# Side-chain substitutions in a minibinder against a bacterial DUF5615 protein

The surface this binder covers lies at the C-terminal end of the target, a bacterial DUF5615 domain-containing protein. It takes in the end of a helix, a short helical turn, a strand and the tail of the chain, and it offers a mix of aliphatic, aromatic and acidic side chains along with exposed backbone. The binder is a helical miniprotein of 72 residues.

Target sequence: MSRLRFLLDENVDPILRKALHRRVPELEVWRVGDPIAPSYGTSDPDILRWCAANRFALLTHNRASMPGHLRSFLHRHGHAPPIFVLHPSMTIEETVQELLLIWGASEAEEYENSIWYLPLS

Starting binder: SRKAVRIRVILKGHYLSTPSPEEKESAARIMGYLKKQDLASARRDIEELLASGRVSPAFRDSLEKSEAILNE

In silico complex, binder last:
């Protein structure tokens, strides 16, 4: 069982990473576009493949097409990384608080193969 | 289950914020049942605490939210 590690989609505010690290420096938060993460512009299916291979959960704003991508990914591969969808009404502070609760209360395996709309609480 | 995960997040929030050792212990016990997917034991403890009248307003709020999720 493993701790959650987050990959921020390219449309997620990069300040979120700094705010999370300020609270929990050991929390792994990477972002699309980082040198060792998926490149800017990588397709959603390829981002999901990367997350599965590297054991990351995806954090995204894409509620429109991501459910379809998850469904297709599960059909093809039988297993999918966790997907967390941000709600546009959440502030950075609310988002940080929610993610820290999720990270502290849970393990990555509990969220696999599913899409989760924040907030959970 | 999705219900169990959601309730554990709620109770973790109360666990971290309460100064009461008794409330920490109660929250931890319920979270333990939920981690084992033992929803029946979790529901029993939630209902007993709510009926007791001996919980802080903040804990009552967390327990009521948890009970509502169980009843969805």
């Amino acid at each position: 069982m493993s701790r959650l590690r987050f990959l921020l989609d390219e449309n997620v505010d990069p300040i979120l990473r700094k705010a999370l690290h300020r609270r929990v420096p050991e929390l792994e938060v990477w972002r699309v576009g980082d040198p060792i993460a998926p490149s800017y512009g990588t397709s959603d299916p390829d981002i999901l493949r990367w997350c599965a291979a590297n054991r990351f959960a995806l954090l995204t704003h894409n509620r429109a097409s991501m459910p379809g991508h998850l469904r297709s990914f599960l059909h093809r591969h039988g297993h999918a990384p966790p997907i967390f969808v941000l709600h546009p009404s959440m502030t950075i502070e609310e988002t940080v608080q929610e993610l820290l609760l999720i990270w502290g209360a849970s393990e990555a395996e509990e969220y696999e193969n599913s899409i989760w709309y924040l907030p959970l609480s | 289950s999705r219900k169990a995960v959601r309730i554990r997040v709620i109770l973790k929030g109360h666990y971290l914020s309460t100064p009461s050792p008794e409330e920490k212990e109660s929250a931890a016990r319920i979270m333990g049942y939920l981690k084992k997917q033992d929803l029946a034991s979790a529901r029993r403890d939630i209902e007993e605490l709510l009926a007791s009248g001996r919980v802080s307003p903040a804990f009552r709020d967390s327990l009521e939210k948890s009970e509502a999720i169980l009843n969805e």

All structures and binding effects described here come from computation rather than measurement, so they may be mistaken.

At the start, the binder meets the target through helix 1. Its Arg2 hydrogen-bonds to the backbone of target Ile115 and lies against Trp116, while its Val5, Arg6, Arg8, Val9, Ile10 and Lys12 continue the interface along the helix. Each design makes one substitution in the template, meaning the best design so far, and is compared with it.

## Arg8Phe

The first design puts phenylalanine in place of binder Arg8, which hydrogen-bonds to the backbone of target Ala105 and forms a salt bridge with Glu110. It is a far poorer predicted binder, and the template stays as it is.

No reliable bound arrangement emerges, so there are no new contacts to describe. A phenyl ring has neither a positive charge nor a hydrogen-bond donor, and the loss of those polar links is the likely cause.

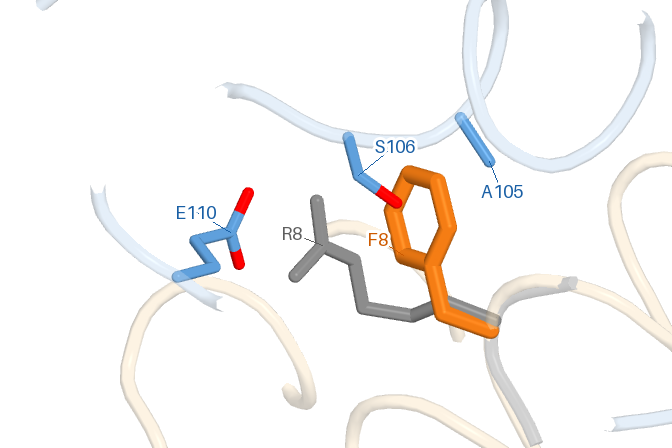
Arg8Phe laid onto the template's pose near target Ala105, Ser106 and Glu110, with the old side chain in gray, the new one in orange and target residues in blue. The close-ups each come from a single predicted structure, whose polar contacts are dashed; the description keeps to bonds found in a majority of the models.

## Val9Ala

Binder Val9, which sits against the hydrophobic target residues Leu101 and Ile102, becomes alanine. The substitution is expected to reduce affinity and is not kept.

This variant cannot be placed on the target with confidence. Alanine is an excellent helix former, so the trouble probably lies in packing: without valine's methyl groups, the side chain may be too short to fill the space.

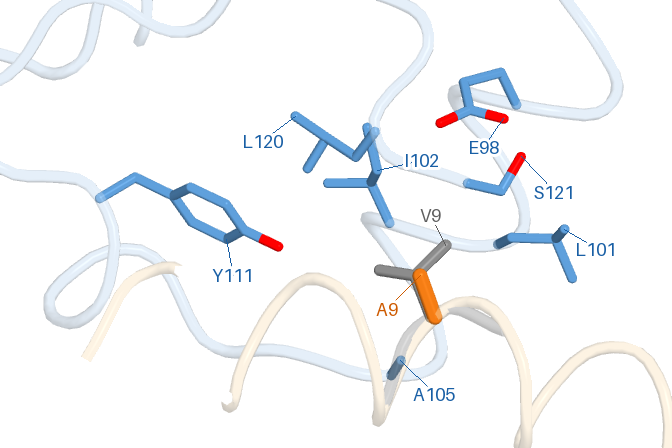
Val9Ala laid onto the template's pose, among target residues including Leu101, Ile102 and Ala105.

## Val5Arg

A turn earlier on helix 1, binder Val5 touches the ring of target Tyr111. With arginine there, the design underperforms in silico and is set aside.

The arginine hydrogen-bonds to the backbone of target Glu110 and lies along Glu110, Tyr111 and Trp116. Binder Lys12 also gains a hydrogen bond to the backbone of target Gly104. These added contacts do not explain the result, though stripping water from a partly buried charge may cost more than they return.

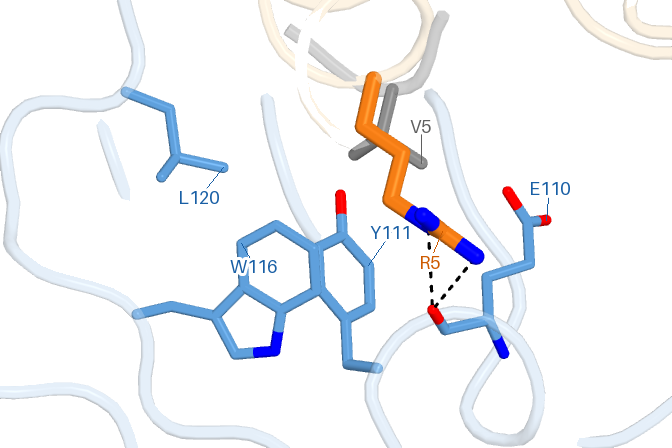
Val5Arg with target Glu110, Tyr111, Trp116 and Leu120.

## Leu16Val

Valine replaces binder Leu16, which lies toward the far end of helix 1 and only grazes target Leu101. This design is a better predicted binder and becomes the template, so Val16 is carried forward.

The valine's contact with Leu101 is just as marginal, which leaves the gain without a clear explanation. A shorter side chain may let the edge of the interface settle more comfortably, but that is a guess.

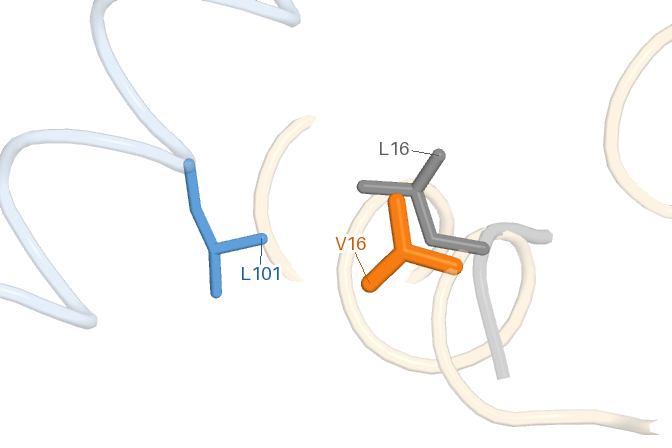
Leu16Val beside target Leu101.

## Lys35Thr

On helix 2, binder Lys35 forms a salt bridge with target Glu107 in the template. Changing it to threonine gives a poorer predicted binder, so the lysine stays.

Threonine makes no lasting contact with the target. Helix 1 also loses packing, between binder Val5 and target Glu110 and between binder Lys12 and target Leu101. A short, neutral side chain cannot replace the charge pair, which may help hold the binder at a favorable angle.

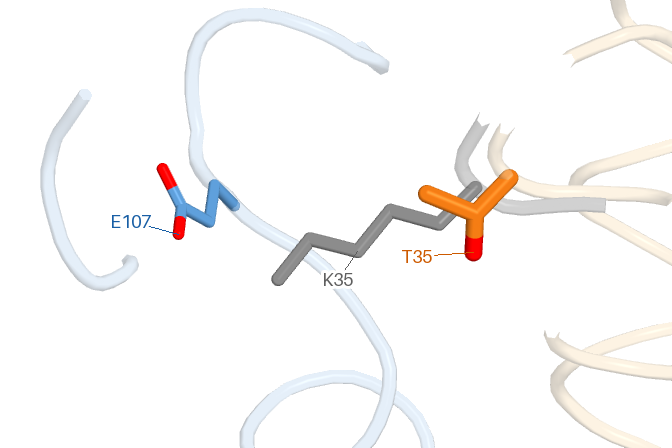
Lys35Thr with target Glu107.

## Tyr15Leu

Binder Tyr15 belongs to helix 1 but has no persistent contact with the target. The design with leucine here underperforms in silico, and the tyrosine is retained.

Leucine does not engage the target either, and binder Val9 picks up a contact with target Ser121. Neither observation accounts for the decline. The tyrosine could be supporting the binder's own fold.

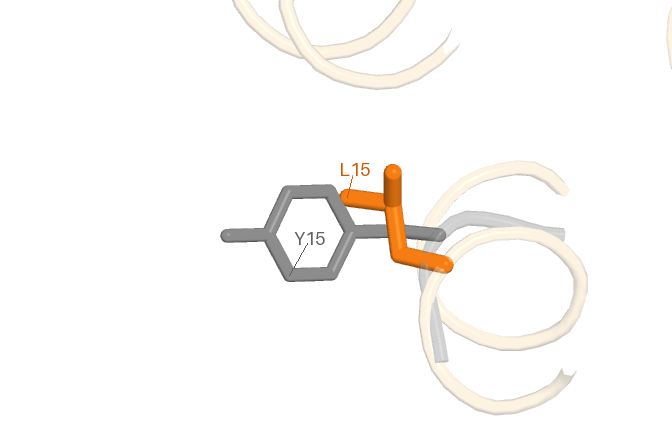
Tyr15Leu, with no target residue near enough to be drawn.

## Val9Pro

This design substitutes proline for binder Val9, which rests against target Ile102 in the current template. A large reduction in affinity is expected, and the template is unchanged.

The modelling finds no dependable pose. Proline lacks the backbone NH needed for helical hydrogen bonding and crowds the preceding turn, so it probably distorts helix 1 in the middle of the binding face. As with alanine, valine's fit against the target would also be lost.

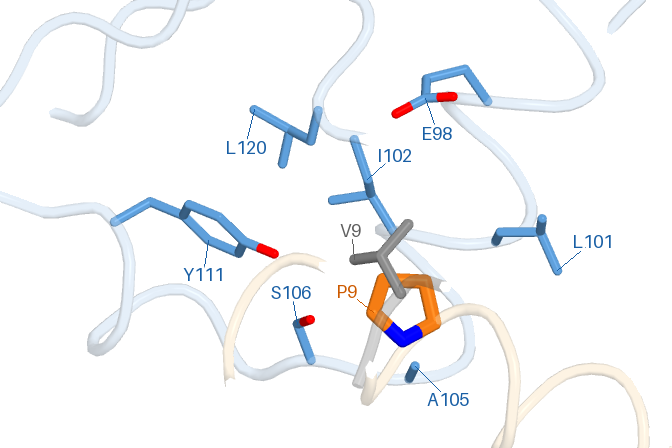
Val9Pro among target residues including Leu101, Ile102, Ala105 and Tyr111.

## Lys12Phe

Binder Lys12, on helix 1, lies against target Leu101 and Ala105 and is changed to phenylalanine. The design outperforms the template in silico by a wide margin. It takes over as the template, carrying both Phe12 and Val16.

The ring covers target Leu101, Gly104 and Ala105. Binder Val9 regains its contact with target Leu101, while binder Val5 loses the one with target Glu110. Glycine and alanine leave a low, flat patch on a helix, and an aromatic ring probably suits it well, burying a broad surface without bringing a charge along.

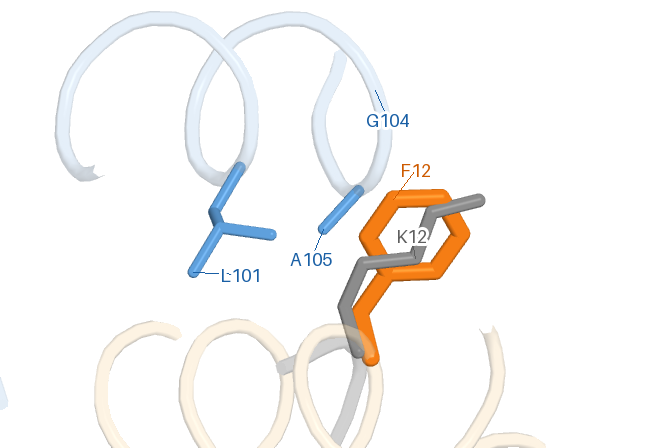
Lys12Phe with target Leu101, Gly104 and Ala105.

## Leu50Ile

In helix 3, binder Leu50 makes no sustained contact with the target and is swapped for its isomer, isoleucine. Predicted binding is about the same, and the template keeps leucine.

Isoleucine also stays clear of the target. The binder seems to tolerate the shifted branch point at this site.

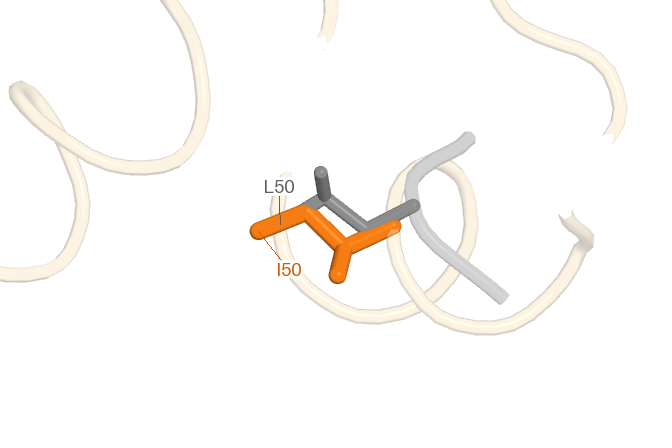
Leu50Ile, with no target residue within drawing range.

## Asp61Glu

Binder Asp61, on helix 4 and outside the interface, becomes glutamate. The substitution is expected to leave affinity essentially unchanged and is not adopted.

Glutamate keeps the negative charge and adds a methylene group, but finds no partner on the target, which is presumably why it matters so little.

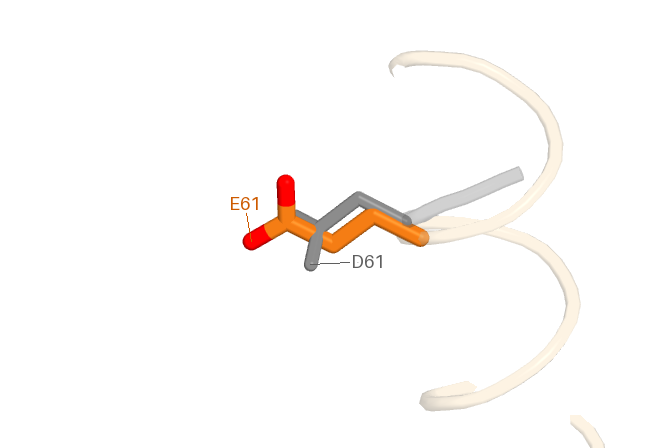
Asp61Glu, with no target residue close enough to show.

## Arg60Gln

The neighboring binder residue, Arg60, also lacks a stable target contact and is replaced by glutamine. This design performs on a par with the template in silico, so the arginine remains.

Glutamine forms no regular contact either. The positive charge at this spot on helix 4 appears to contribute little to predicted binding.

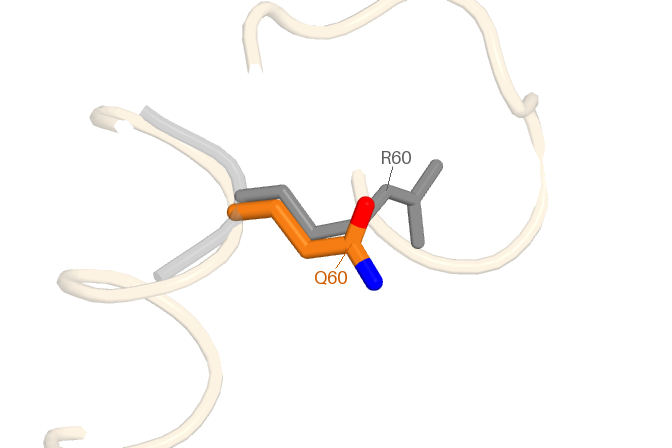
Arg60Gln, with no target residue near enough to appear.

## Phe12Tyr

Tyrosine adds a hydroxyl group to binder Phe12, whose ring covers target Leu101, Gly104 and Ala105. The result is a comparable predicted binder, and phenylalanine stays in the template.

Tyrosine touches the same target residues. This suggests that the ring does the work, while the hydroxyl is accommodated without adding much.

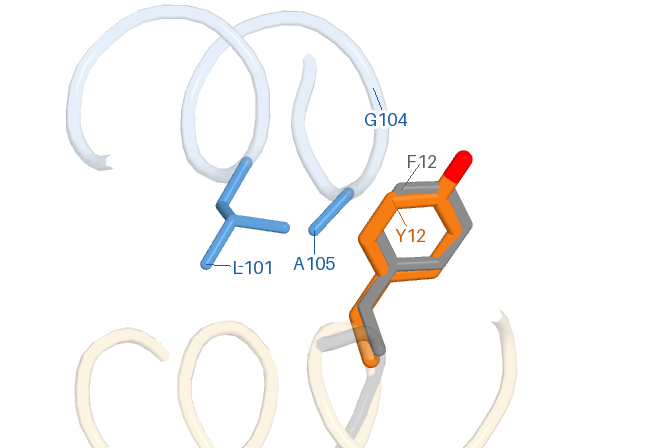
Phe12Tyr with target Leu101, Gly104 and Ala105.

## Arg6Leu

Binder Arg6, on helix 1, lies against target Leu120 and hydrogen-bonds to its backbone. Substituting leucine is expected to reduce affinity, and the change is dropped.

Leucine still touches target Leu120 and also reaches Trp116, and binder Val5 recovers its contact with target Glu110. The hydrogen bond is gone, however. The extra packing apparently does not make up for a polar link to the target's tail.

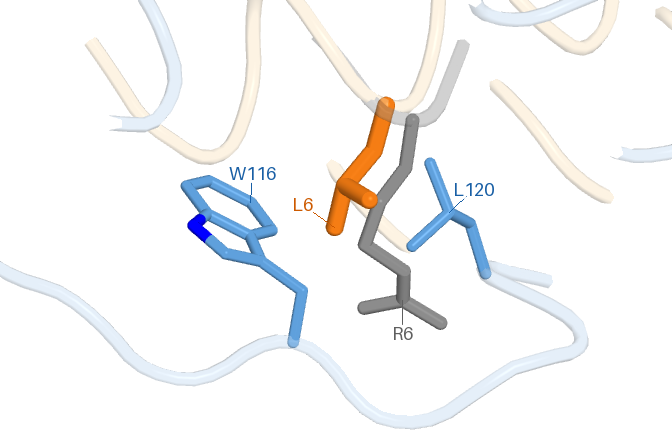
Arg6Leu with target Trp116 and Leu120.

## Gly13Phe

Phenylalanine is introduced at binder Gly13, a helix 1 residue that just brushes target Leu101. The design underperforms badly in silico, so glycine is kept.

The new ring does make contact with Leu101, so the contacts alone do not explain the drop. One plausible reading is that the helices approach closely here, and a bulky side chain disturbs how the rest of the binding face sits.

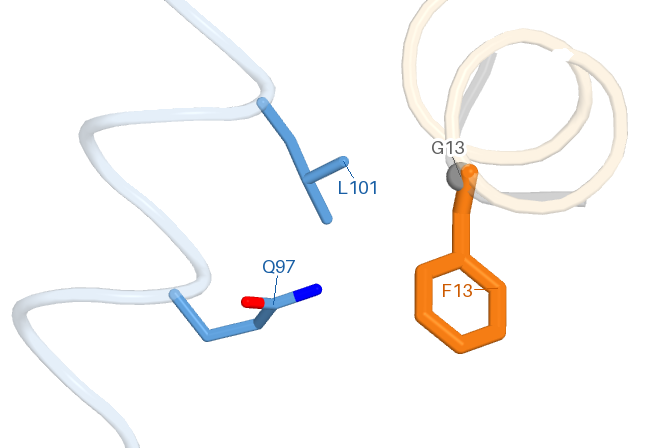
Gly13Phe with target Gln97 and Leu101.

## Phe12Ile

Here isoleucine takes the place of binder Phe12 over target Leu101, Gly104 and Ala105. It makes a much poorer predicted binder, and the template holds on to its ring.

Isoleucine reaches Leu101 and Ala105 but misses Gly104, as lysine did just before phenylalanine replaced it. Being hydrophobic is apparently not enough: a compact, beta-branched side chain probably cannot spread across the flat patch as phenylalanine and tyrosine do.

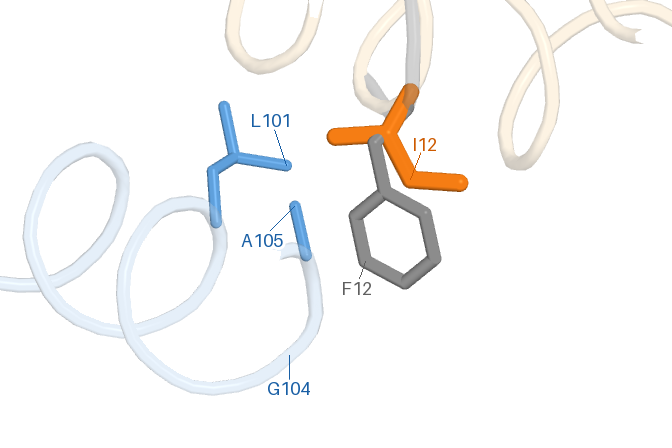
Phe12Ile with target Leu101, Gly104 and Ala105.

## Ile10Leu

Binder Ile10, on helix 1, touches the target's terminal Ser121 and is changed to leucine. Little change in affinity is expected, and the template keeps isoleucine.

Leucine maintains the Ser121 contact, and binder Val9 gains one with target Leu120. This edge of the site seems to accept either shape of aliphatic side chain.

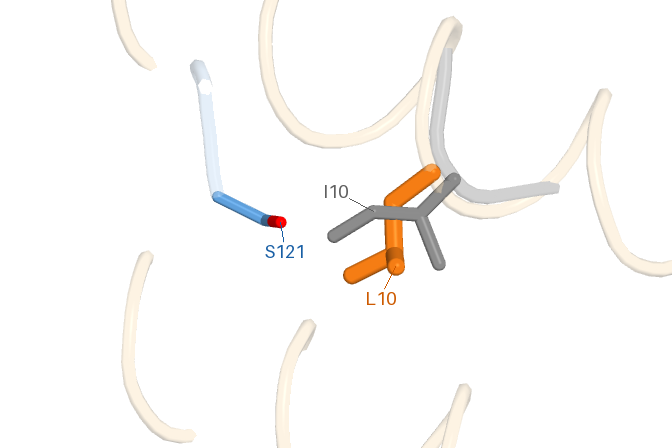
Ile10Leu beside target Ser121.

## The final design: Lys12Phe with Leu16Val

The best design overall combines Leu16Val and Lys12Phe. It is a far better predicted binder than the starting sequence, and its interface is modelled with confidence.

Final binder: SRKAVRIRVILFGHYVSTPSPEEKESAARIMGYLKKQDLASARRDIEELLASGRVSPAFRDSLEKSEAILNE

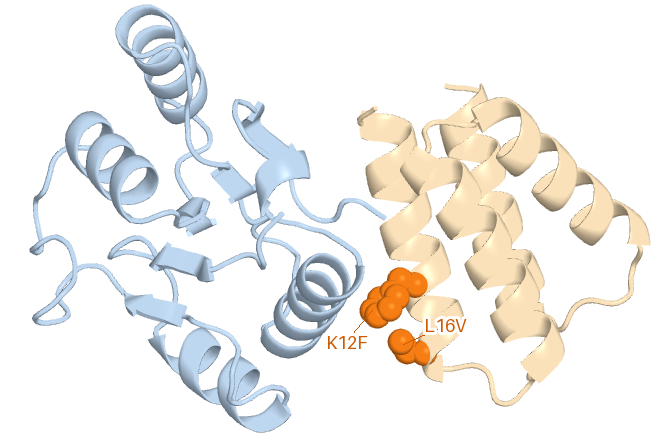
The whole final complex, with the target in pale blue, the binder in pale orange and the Lys12Phe and Leu16Val side chains as orange spheres.

## What this target wants from a binder

The predictions favor a helix with a close-fitting nonpolar center. Binder position 12 does best with an aromatic ring, phenylalanine or tyrosine, over target Leu101, Gly104 and Ala105. Valine is preferred to alanine or proline at position 9, against target Leu101 and Ile102, and to arginine at position 5, against target Tyr111. Position 10 takes isoleucine or leucine. Valine at 16 and tyrosine at 15 are each favored over leucine, for reasons the contacts leave open.

Around that center, the predictions favor long, positively charged side chains: binder Arg8 for target Glu110 and the Ala105 backbone, binder Arg6 for the target Leu120 backbone, and binder Lys35, which can pair with target Glu107. Binder Arg2 keeps its hydrogen bond to the target's strand, although no substitution tests it. The changes tried on helices 3 and 4 make little difference.

On this computed evidence, the things to avoid are proline within the binding helix, a bulky ring at position 13, lysine or isoleucine at position 12, and hydrophobic replacements for the arginines at 6 and 8. Added contacts are not enough to justify a substitution, since Val5Arg, Arg6Leu and Gly13Phe all gain some and all give poorer predicted binders.